User: The target is the molecular chaperone Hsp20 from Halobacteria, and the chain here may be only one domain of it. The binder is a nanobody, numbered sequentially along its chain.
Target: MIRELGRSLGNAVLEQVGRTSSRIQERKPLPVDLLESDEAHLAVFDAPGATSSDIQVRFVDGEIQVRIDRFRDFYEEHEMRLPGRGLSLDGSVALPDGAAADPEAATATLASNGTLRVRVPKRDEATGAAATGTDEQIETESESESEPEPEPAGSDDGAADADSDDSADSDE
Starting nanobody: QVQLVESGGGLVQPGGRLRLSCAASGFDNNGYKSQWYRQSPGTERELVAAISGGDSGTDYGDSVKGRFTISRDNAKTTVYLEMNSLKPEDTATYYCSANYNFEDYWGRGTQVTVSS

This is the structural model for those sequences.
């Protein structure tokens, strides 16, 4: 009887530790790297355990913003003891001051390893207004979403959906 | 403009069952997380159940696991909460929620009362 009560209290403590850990994770920003080329800025976010439908990406006021709303799967014959994974996660990164961004041409790609790549092309005519006051939603695509059907005759057109083809447009 | 409207609440005896519905309108993308929360007077709003927008992932609060089931009919953009083996402690206002375009949307709530 006392041992059974001790086990119940131990399970309750473990569950509370898990819920606390989950809330702590949800308050921390997603880790992000910001990279730059002559043509674009590239933000690389951790997006662990998410599908593309779990992810929202936008560009607001010179900042790339990401929100993830992921789920715990059901595992048959297993009982939750420590619900320690956060489910609602956020991240953001500001572009450098004076960056001329073209968020309408921006892309977001979720790799199968759980990294989210958000590419924001640069704009040739830099104005202070271009990076501020802009609000653009960016569709997230899964990198492994390629169809097994034959690529169209424009396979370079199908590959032209590739995120790096617009480099030539930036040179203009 | 997104709207969420709950229905199906009511008075039920202990051990009974109810089915709540959350009808969504104004969504132009069918890939968002939907949730049921509940709140009793003097308590914090608590997560009851959640369902993925794209994949069929689900999650449940510990107190309702095994008794409640969340589901979705994407053709109607309606989310359901099937509640079985209802207890007096399930008495609360039940809210539907969705996360769409970085915005949290809430319904007005529907009352569930479990009493003899």
């Amino acid at each position: 009887m006392i041992r059974e009560l001790g086990r119940s209290l131990g399970n309750a403590v473990l569950e509370q530790v898990g819920r606390t850990s989950s809330r702590i994770q949800e308050r921390k920003p997603l880790p992000v790297d910001l990279l730059e080329s002559d043509e674009a800025h590239l933000a690389v976010f951790d997006a662990p355990g998410a599908t593309s439908s779990d992810i929202q990406v936008r560009f607001v006021d010179g900042e790339i913003q990401v929100r993830i709303d992921r789920f715990r799967d059901f595992y048959e014959e297993h009982e939750m003891r420590l619900p320690g994974r956060g489910l609602s996660l956020d991240g953001s990164v500001a572009l450098p001051d004076g960056a001329a961004a073209d968020p309408e041409a921006a892309t977001a790609t979720l790799a199968s390893n759980g990294t989210l790549r958000v590419r924001v092309p640069k704009r040739d005519e830099a104005t202070g207004a271009a990076a501020t006051g802009t609000d653009e939603q960016i569709e997230t695509e899964s990198e492994s979403e390629s169809e097994p059907e034959p690529e169209p005759a424009g396979s370079d057109d199908g590959a032209a959906d590739a995120d790096s083809d617009d480099s030539a447009d930036s040179d203009e | 403009q997104v709207q969420l409207v709950e229905s199906g609440g009511g008075l039920v005896q202990p051990g009974g069952r109810l089915r709540l519905s959350c009808a969504a309108s104004g969504f132009d993308n069918n890939g968002y997380k939907s949730q049921w929360y509940r709140q009793s007077p003097g308590t914090e709003r608590e997560l009851v159940a959640a369902i993925s927008g794209g994949d069929s992932g689900t999650d449940y609060g510990d107190s309702v696991k095994g008794r409640f089931t969340i589901s979705r009919d994407n053709a109607k953009t309606t989310v359901y909460l099937e509640m079985n083996s209802l207890k007096p402690e399930d008495t609360a206002t039940y809210y539907c929620s969705a996360n769409y375009n970085f915005e949290d949307y809430w319904g007005r709530g529907t009352q569930v009362t479990v009493s003899s």
Where does the nanobody sit, and how far can the answers be trusted?

Reply: It sits on the edge of a sheet. The target offers two strands, Ile55 to Arg58 and Gln65 to Arg70, with a short helical stretch, Ser52 to Asp54, on one side and a loop, Phe71 to Phe74, on the other. The surface mixes charge (Arg67, Asp69, Arg72) with exposed aromatic rings. In the starting model, the binder's Phe102 in CDR3 covers both strands, its Asp104 forms a salt bridge with the target's Arg67, and CDR2 lies near the target's Phe71. All of this is computed: models generated the complexes, and scoring those models gave the predicted effects on binding. Nothing here is a measurement.

User: Trial 1 changes glycine 54 to aspartate and aspartate 59 to glutamate in CDR2, plus phenylalanine 102 to aspartate in CDR3. How does it fare?

Reply: It underperforms the starting design in silico, so the start remains the baseline. Phe102 packs across the target's Gln56 to Arg58 and Gln65 to Arg67, and its backbone hydrogen-bonds to Gln56. The model doesn't place the variant reliably, so its new contacts can't be read. A likely reason is that aspartate is small and charged where a broad aromatic ring had been packing, though three mutations came together.

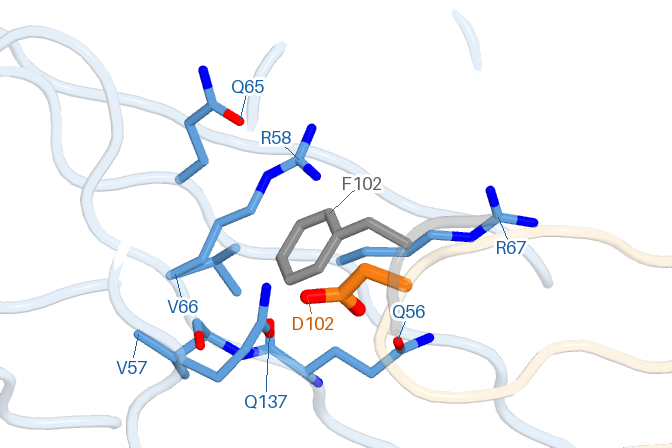
Phenylalanine 102 to aspartate, old side chain gray and new one orange, laid onto the earlier pose beside the target's Gln56, Val57, Arg58, Gln65, Val66, Arg67 and Gln137 in blue. Each close-up shows one of several predicted models, with close polar atoms joined by dashes; some don't hold up in repeat predictions, and the text doesn't count them.

User: Trial 2 takes glycine 54 to arginine in CDR2, with asparagine 101 to aspartate and aspartate 104 to asparagine in CDR3. Does that help?

Reply: No, this set also underperforms in silico, and the baseline stands. Before the change, Gly54 only grazes the target's Ser53, Asn101 makes a backbone hydrogen bond to Gln56, and Asp104 pairs with Arg67. The variant has no dependable placement. Asparagine 104 carries no charge to pair with Arg67, which may contribute, but the trial can't separate the three.

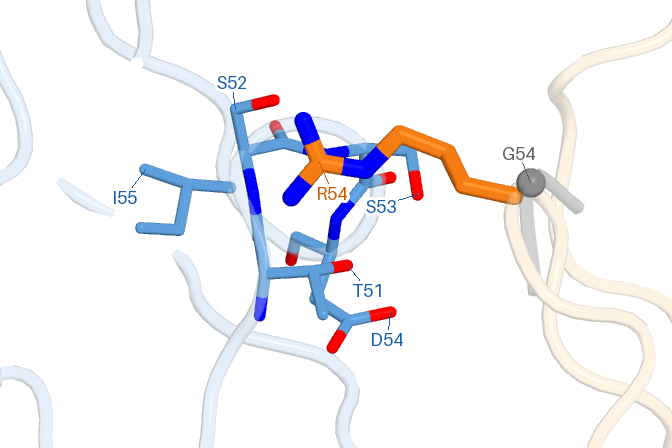
Glycine 54 to arginine, laid onto the earlier pose near the target's Thr51, Ser52, Ser53, Asp54 and Ile55.

User: In trial 3, serine 52 becomes alanine in CDR2, while tyrosine 100 becomes tryptophan and phenylalanine 102 becomes serine in CDR3. What is predicted?

Reply: The trio underperforms the baseline, which is kept. Ser52 packs against the target's Phe71, Tyr100 makes slight contact with Gln56, and Phe102 is again the residue covering the two strands. Serine is far smaller than phenylalanine and would leave much of that surface uncovered, a plausible reason for the result. The modelled position is too uncertain to show what replaces the old contacts.

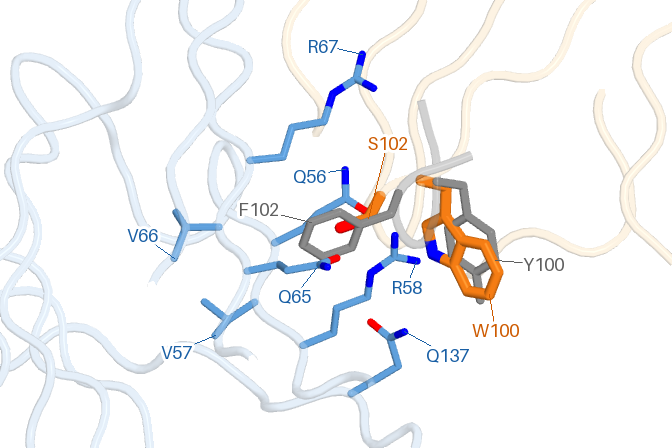
Tyrosine 100 to tryptophan and phenylalanine 102 to serine, laid onto the earlier pose with the target's Gln56, Val57, Arg58, Gln65, Val66, Arg67 and Gln137.

User: Trial 4 combines lysine 33 to isoleucine in CDR1, isoleucine 51 to leucine in CDR2 and asparagine 99 to glutamine in CDR3. Better or worse?

Reply: Worse: it underperforms in silico, leaving the baseline unchanged. Lys33 packs on the target's Asp69 and Phe71, Asn99 on Arg67 and Asp69, and Ile51 merely brushes Phe71. Isoleucine gives up a positive charge next to the acidic Asp69, which may matter. No trustworthy pose is available to test that, and the mutations aren't separated.

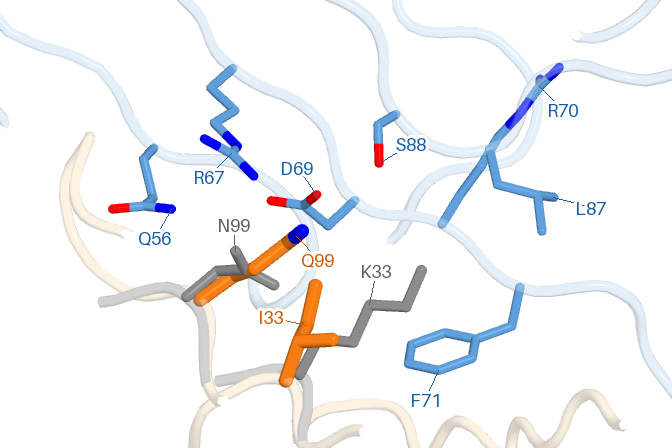
Lysine 33 to isoleucine and asparagine 99 to glutamine, laid onto the earlier pose near the target's Gln56, Arg67, Asp69, Arg70, Phe71, Leu87 and Ser88.

User: Trial 5 makes serine 52 arginine and glycine 54 aspartate in CDR2, and asparagine 99 threonine in CDR3. What happens?

Reply: This one outperforms the start and becomes the new baseline, with all three mutations carried forward. Arg52 keeps the packing on the target's Phe71 and adds a salt bridge with Asp54. The binder's own Asp54 hydrogen-bonds to and packs on the target's Ser53, where glycine had no side chain to offer. Thr99 touches its neighbours more lightly than Asn99 did. The new polar and charged contacts in CDR2 probably explain the gain, but the three are credited only as a set.

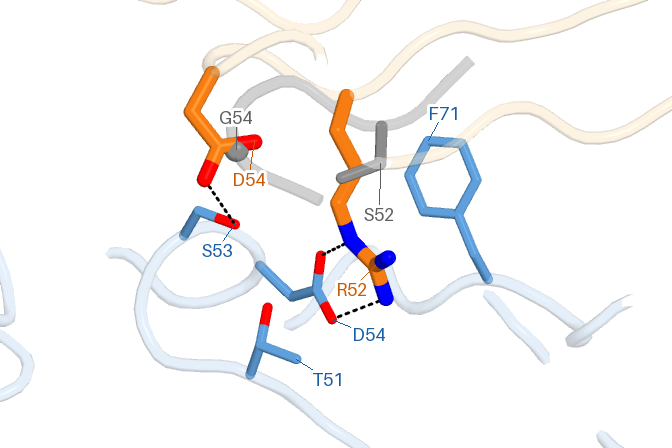
Serine 52 to arginine and glycine 54 to aspartate, with the target's Thr51, Ser53, Asp54 and Phe71.

User: Trial 6 puts aspartate at glycine 57 in CDR2 and isoleucine at tyrosine 100 in CDR3. Does the baseline change?

Reply: It doesn't, because the pair underperforms in silico. Gly57 had skimmed the target's Phe71 and Tyr100 its Gln56; neither replacement holds a lasting contact. Elsewhere, the backbone hydrogen bond of Asn101 moves from Gln56 to Arg58, and Phe102 loses its own backbone bond to Gln56. That weaker hold on the strand is a reasonable explanation, though which mutation causes it is unclear.

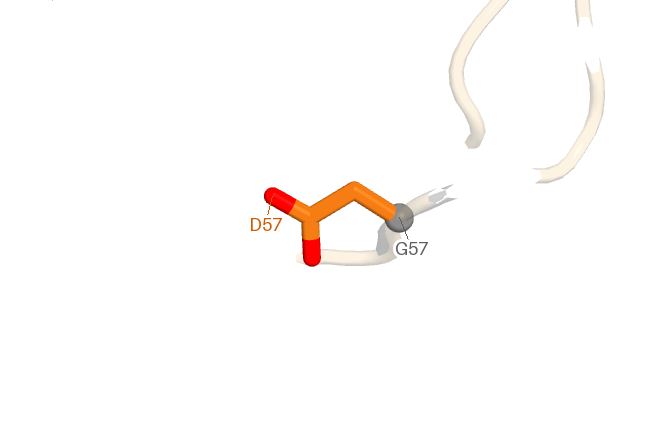
Glycine 57 to aspartate, with the old binder laid onto the new pose and no target residue close enough to be drawn.

User: Trial 7 tries glycine 31 to asparagine in CDR1, glycine 57 to tyrosine in CDR2 and asparagine 101 to aspartate in CDR3. How does it compare?

Reply: It falls far short of the baseline in silico, and the baseline is kept. Gly31 had no stable contact and Gly57 only a light one with the target's Phe71. Asn101 was doing more: a backbone hydrogen bond to Gln56, plus packing on and a hydrogen bond to Gln137. Aspartate brings a negative charge in place of a neutral amide, which may disturb that spot. The variant's placement is unreliable, so blame can't yet be assigned.

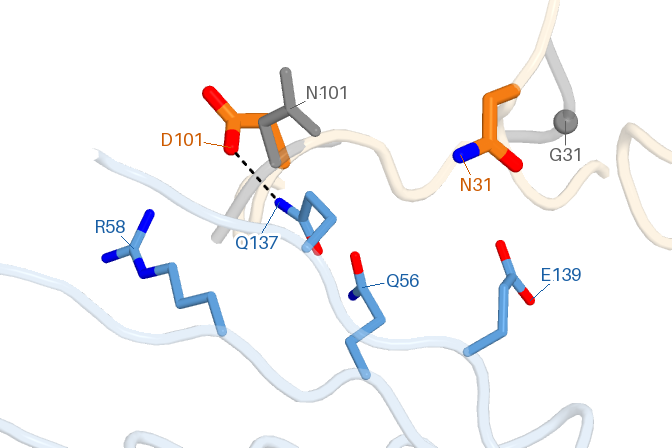
Glycine 31 to asparagine and asparagine 101 to aspartate, with the target's Gln56, Arg58, Gln137 and Glu139.

User: Trial 8 changes glycine 57 to glutamate in CDR2 and aspartate 104 to alanine in CDR3. What do the predictions say?

Reply: They put it far below the baseline, which doesn't move. Asp104 holds the salt bridge with the target's Arg67, and alanine can't form one; that loss is a likely factor. Glu57 may contribute too, since both changes arrive together and the model finds no settled pose for them.

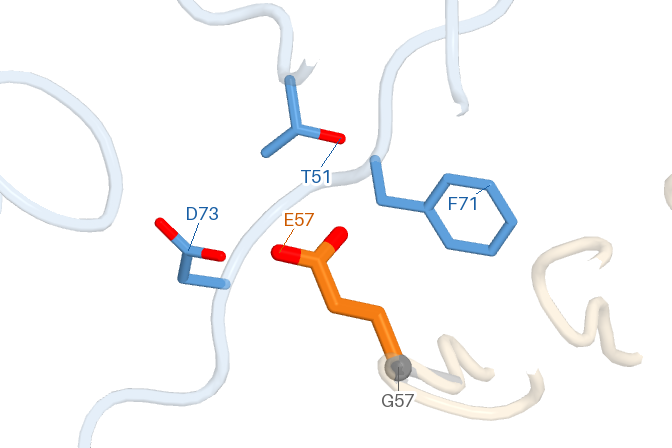
Glycine 57 to glutamate, laid onto the earlier pose near the target's Thr51, Phe71 and Asp73.

User: Trial 9 turns aspartate 59 into asparagine in CDR2 and tyrosine 100 into alanine in CDR3. Any effect?

Reply: Essentially none: it performs level with the baseline in silico, and the mutations aren't carried forward. Asn59 packs on the target's Phe71 and its side chain hydrogen-bonds to the backbone of Arg72, where Asp59 had made only light contacts. Ala100 grazes Gln56 much as Tyr100 did, and the binder's Arg52 gains a salt bridge with Asp73. The contacts look richer, yet they don't explain why the ranking fails to rise.

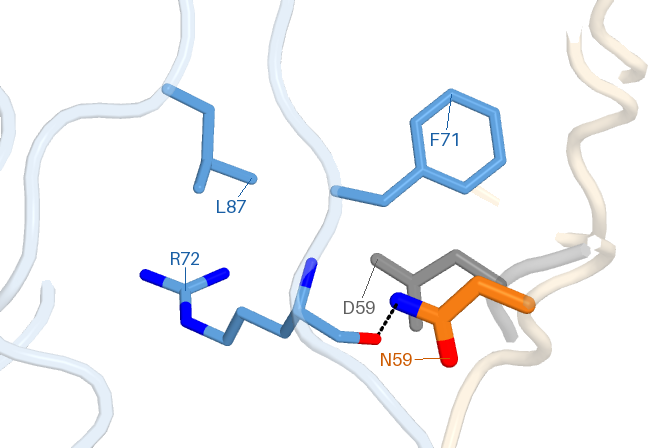
Aspartate 59 to asparagine, with the target's Phe71, Arg72 and Leu87.

User: Trial 10 enlarges alanine 50 to leucine in CDR2 and swaps threonine 99 for methionine in CDR3. Is that an improvement?

Reply: The pair far underperforms the baseline, so neither is kept. Ala50 packs on the target's Phe71, and Thr99 lightly touches Gln56, Arg67 and Asp69. Leucine may be too bulky for the space beside Phe71. With no firm pose for the variant, that remains a guess, and methionine 99 could share the blame.

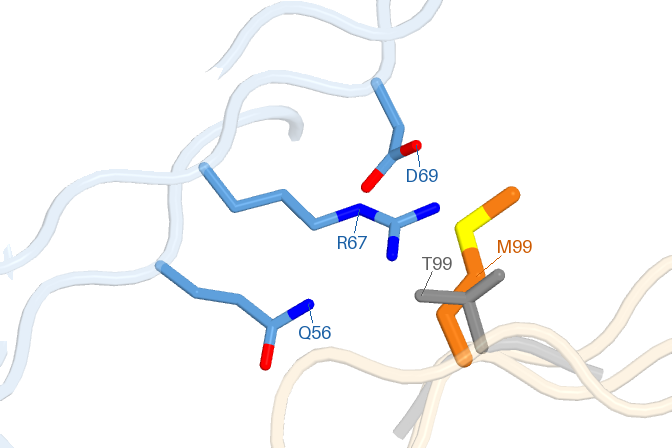
Threonine 99 to methionine, with the target's Gln56, Arg67 and Asp69.

User: Trial 11 has alanine 50 to methionine and isoleucine 51 to valine in CDR2, and tyrosine 100 to phenylalanine in CDR3. How does it do?

Reply: Again the variant trails the baseline by a wide margin in silico, and the baseline stays. Methionine, like leucine, is larger than the alanine that packs on the target's Phe71, so crowding could account for both results. Ile51 and Tyr100 make only slight contacts beforehand. The pose is unresolved, and position 50 has not been tested alone.

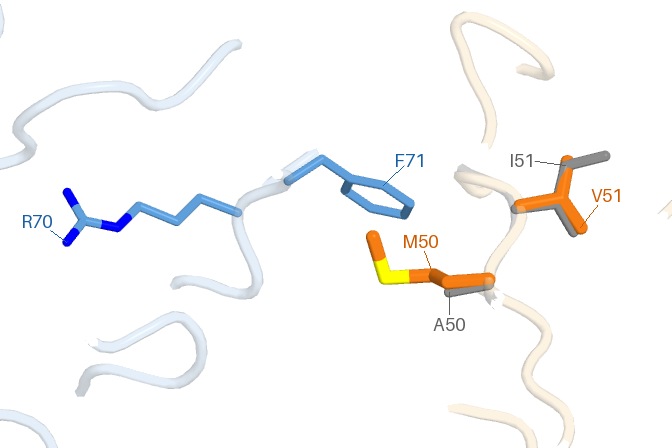
Alanine 50 to methionine and isoleucine 51 to valine, laid onto the earlier pose beside the target's Arg70 and Phe71.

User: Trial 12 returns to glycine 31 to asparagine and glycine 57 to tyrosine, now with tyrosine 100 to proline. What is the outcome?

Reply: It outperforms the baseline in silico and replaces it. Tyr57 packs on the target's Phe71 and Asp73, and its side chain hydrogen-bonds to the backbone of Arg72 and Phe74. Asn31 lightly touches Ser53, and Pro100 stays at the margin near Gln56. Lys33 also gains a hydrogen bond to the backbone of Arg70, and Thr99 a backbone bond to Gln56. A large aromatic side chain that can also hydrogen-bond plausibly suits this loop. Since trial 7 shared the first two mutations, its failure points towards aspartate 101, although position 100 differs as well.

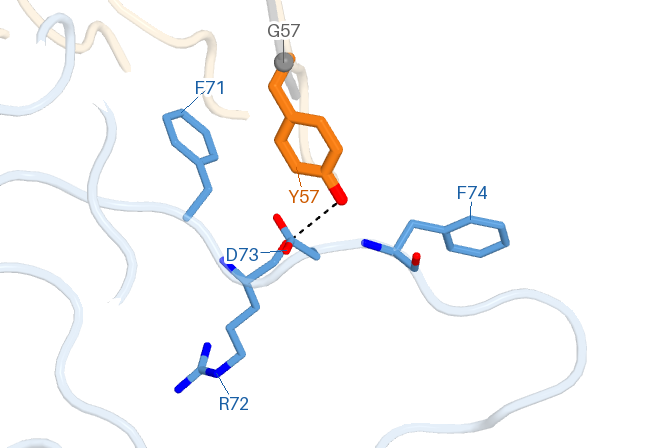
Glycine 57 to tyrosine, with the target's Phe71, Arg72, Asp73 and Phe74.

User: Trial 13 changes asparagine 31 to proline in CDR1 and aspartate 104 to isoleucine in CDR3. Does it rank higher?

Reply: It ranks far lower, and the baseline holds. Asn31 has only a faint contact with the target's Ser53, whereas Asp104 pairs with Arg67. Isoleucine is uncharged and can't replace that salt bridge, a probable cause. Proline 31 isn't cleared, however, and the new arrangement is not modelled with any certainty.

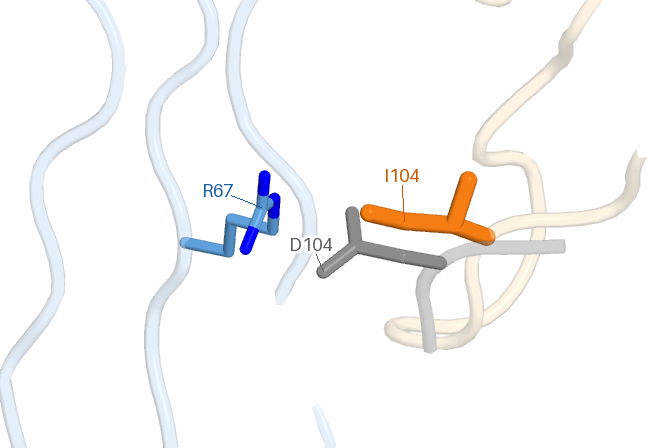
Aspartate 104 to isoleucine, with the target's Arg67.

User: Trial 14 sets arginine 52 back to serine in CDR2, with threonine 99 to aspartate and proline 100 to tyrosine in CDR3. What follows?

Reply: A steep drop: it far underperforms the baseline, which is retained. Arg52 pairs with the target's Asp54 and packs on Ser53 and Phe71. Thr99 packs on Arg67 and Asp69 and hydrogen-bonds to Asp69. Aspartate 99 would set a negative charge against Asp69, which may repel it. Losing Arg52 could matter as much, and the uncertain pose doesn't decide between them.

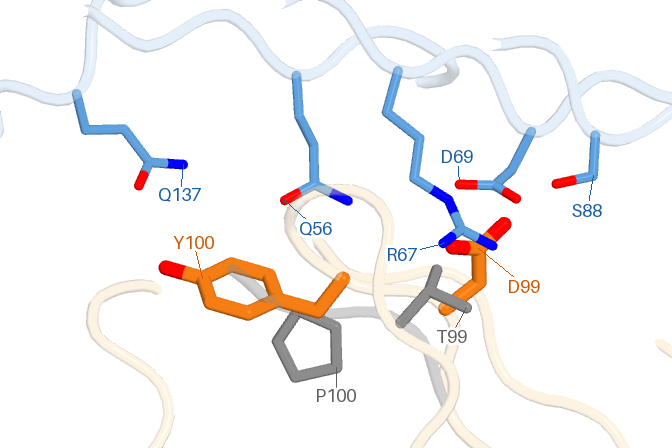
Threonine 99 to aspartate and proline 100 to tyrosine, laid onto the earlier pose near the target's Gln56, Arg67, Asp69, Ser88 and Gln137.

User: Trial 15 makes two changes in CDR2, glycine 53 to alanine and aspartate 55 to glycine. What is the effect?

Reply: The pair outperforms the baseline in silico and is carried forward. Ala53 now packs on the target's Ser53, while position 55 has no stable contact before or after. The whole pose shifts, and Asn31 benefits: it packs on Ser53 and its side chain hydrogen-bonds to the backbone of Ser52 and Ile55. Those added contacts are a likely reason for the gain, but the two mutations can't be told apart.

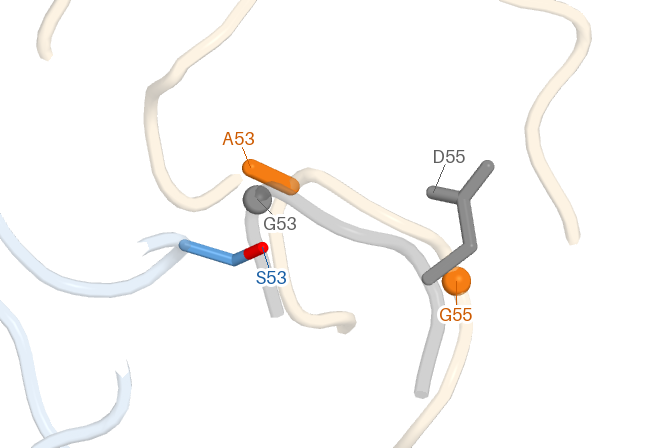
Glycine 53 to alanine and aspartate 55 to glycine, with the old binder laid onto the new pose near the target's Ser53.

User: Trial 16 changes aspartate 54 to histidine and aspartate 59 to arginine in CDR2, and threonine 99 to asparagine in CDR3. How does it score against the baseline?

Reply: Far below it, so the baseline is unchanged. His54 only skims the target's Ser53, where Asp54 packs and hydrogen-bonds. Arg59 gains packing on Phe71, and Asn99 keeps its hydrogen bonds to Gln56 and Asp69 but not the packing. The pose shifts again, and Asn31 loses its contacts with Ser52, Ser53 and Ile55. Losing those contacts around the helical stretch probably outweighs what Arg59 gains, with the share of each mutation unknown.

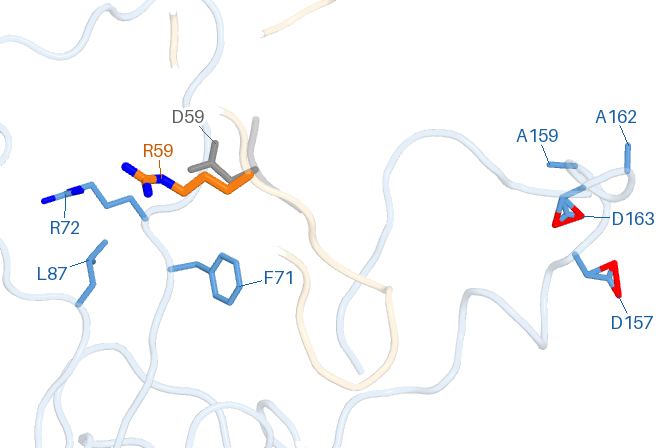
Aspartate 59 to arginine, with the target's Phe71, Arg72, Leu87, Asp157, Ala159, Ala162 and Asp163.

User: Which design is best overall, then?

Reply: The one from trial 15, which far outperforms the starting nanobody in silico and has a confidently modelled interface.
Best design: QVQLVESGGGLVQPGGRLRLSCAASGFDNNNYKSQWYRQSPGTERELVAAIRADGSYTDYGDSVKGRFTISRDNAKTTVYLEMNSLKPEDTATYYCSATPNFEDYWGRGTQVTVSS

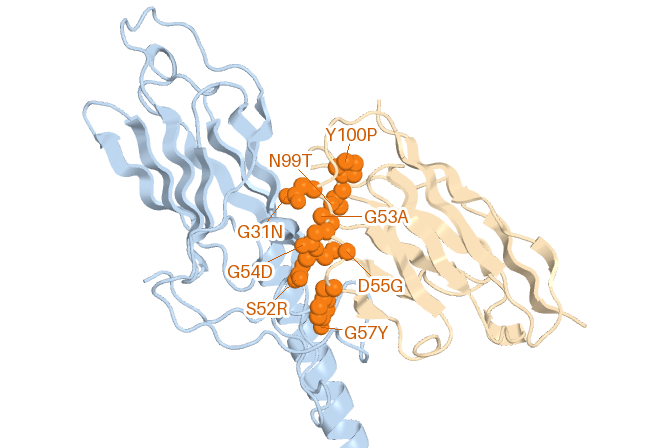
The whole final complex, target pale blue and binder pale orange, with the side chains that differ from the start as orange spheres.

User: What does this target want from a binder?

Reply: The predictions favor a CDR3 that holds the strands. Position 102 wants a large aromatic: Phe102 spans both strands, and aspartate and serine each sit in losing sets. Position 104 wants an acid to pair with the target's Arg67; asparagine, alanine and isoleucine all appear in sets that fall behind. Asn101 is best left alone, since aspartate there loses twice, always in company. Threonine suits position 99, beside Arg67 and Asp69, while glutamine, methionine, aspartate and a return to asparagine all come in losing sets.

Around the target's helical stretch, small polar or charged side chains do well: Asn31, Arg52 facing Asp54, and the binder's Asp54 on Ser53. Ala53 adds packing there, though it was tested only together with glycine 55. For the Phe71 loop, the predictions favor tyrosine at 57, where aspartate and glutamate sit in losing sets, and a small alanine at 50, where leucine and methionine do. Lys33, near Asp69, is worth keeping.

Positions 59 and 100 look more forgiving: asparagine 59 with alanine 100 changes nothing, and proline 100 belongs to a winning set. Even so, other choices at both positions appear in losing sets. Above all, avoid removing the charge at 104, shrinking 102 or enlarging 50. Most of these mutations were tried in groups, so each lesson is a strong hint rather than an isolated effect, and whether any of these designs binds is still unknown.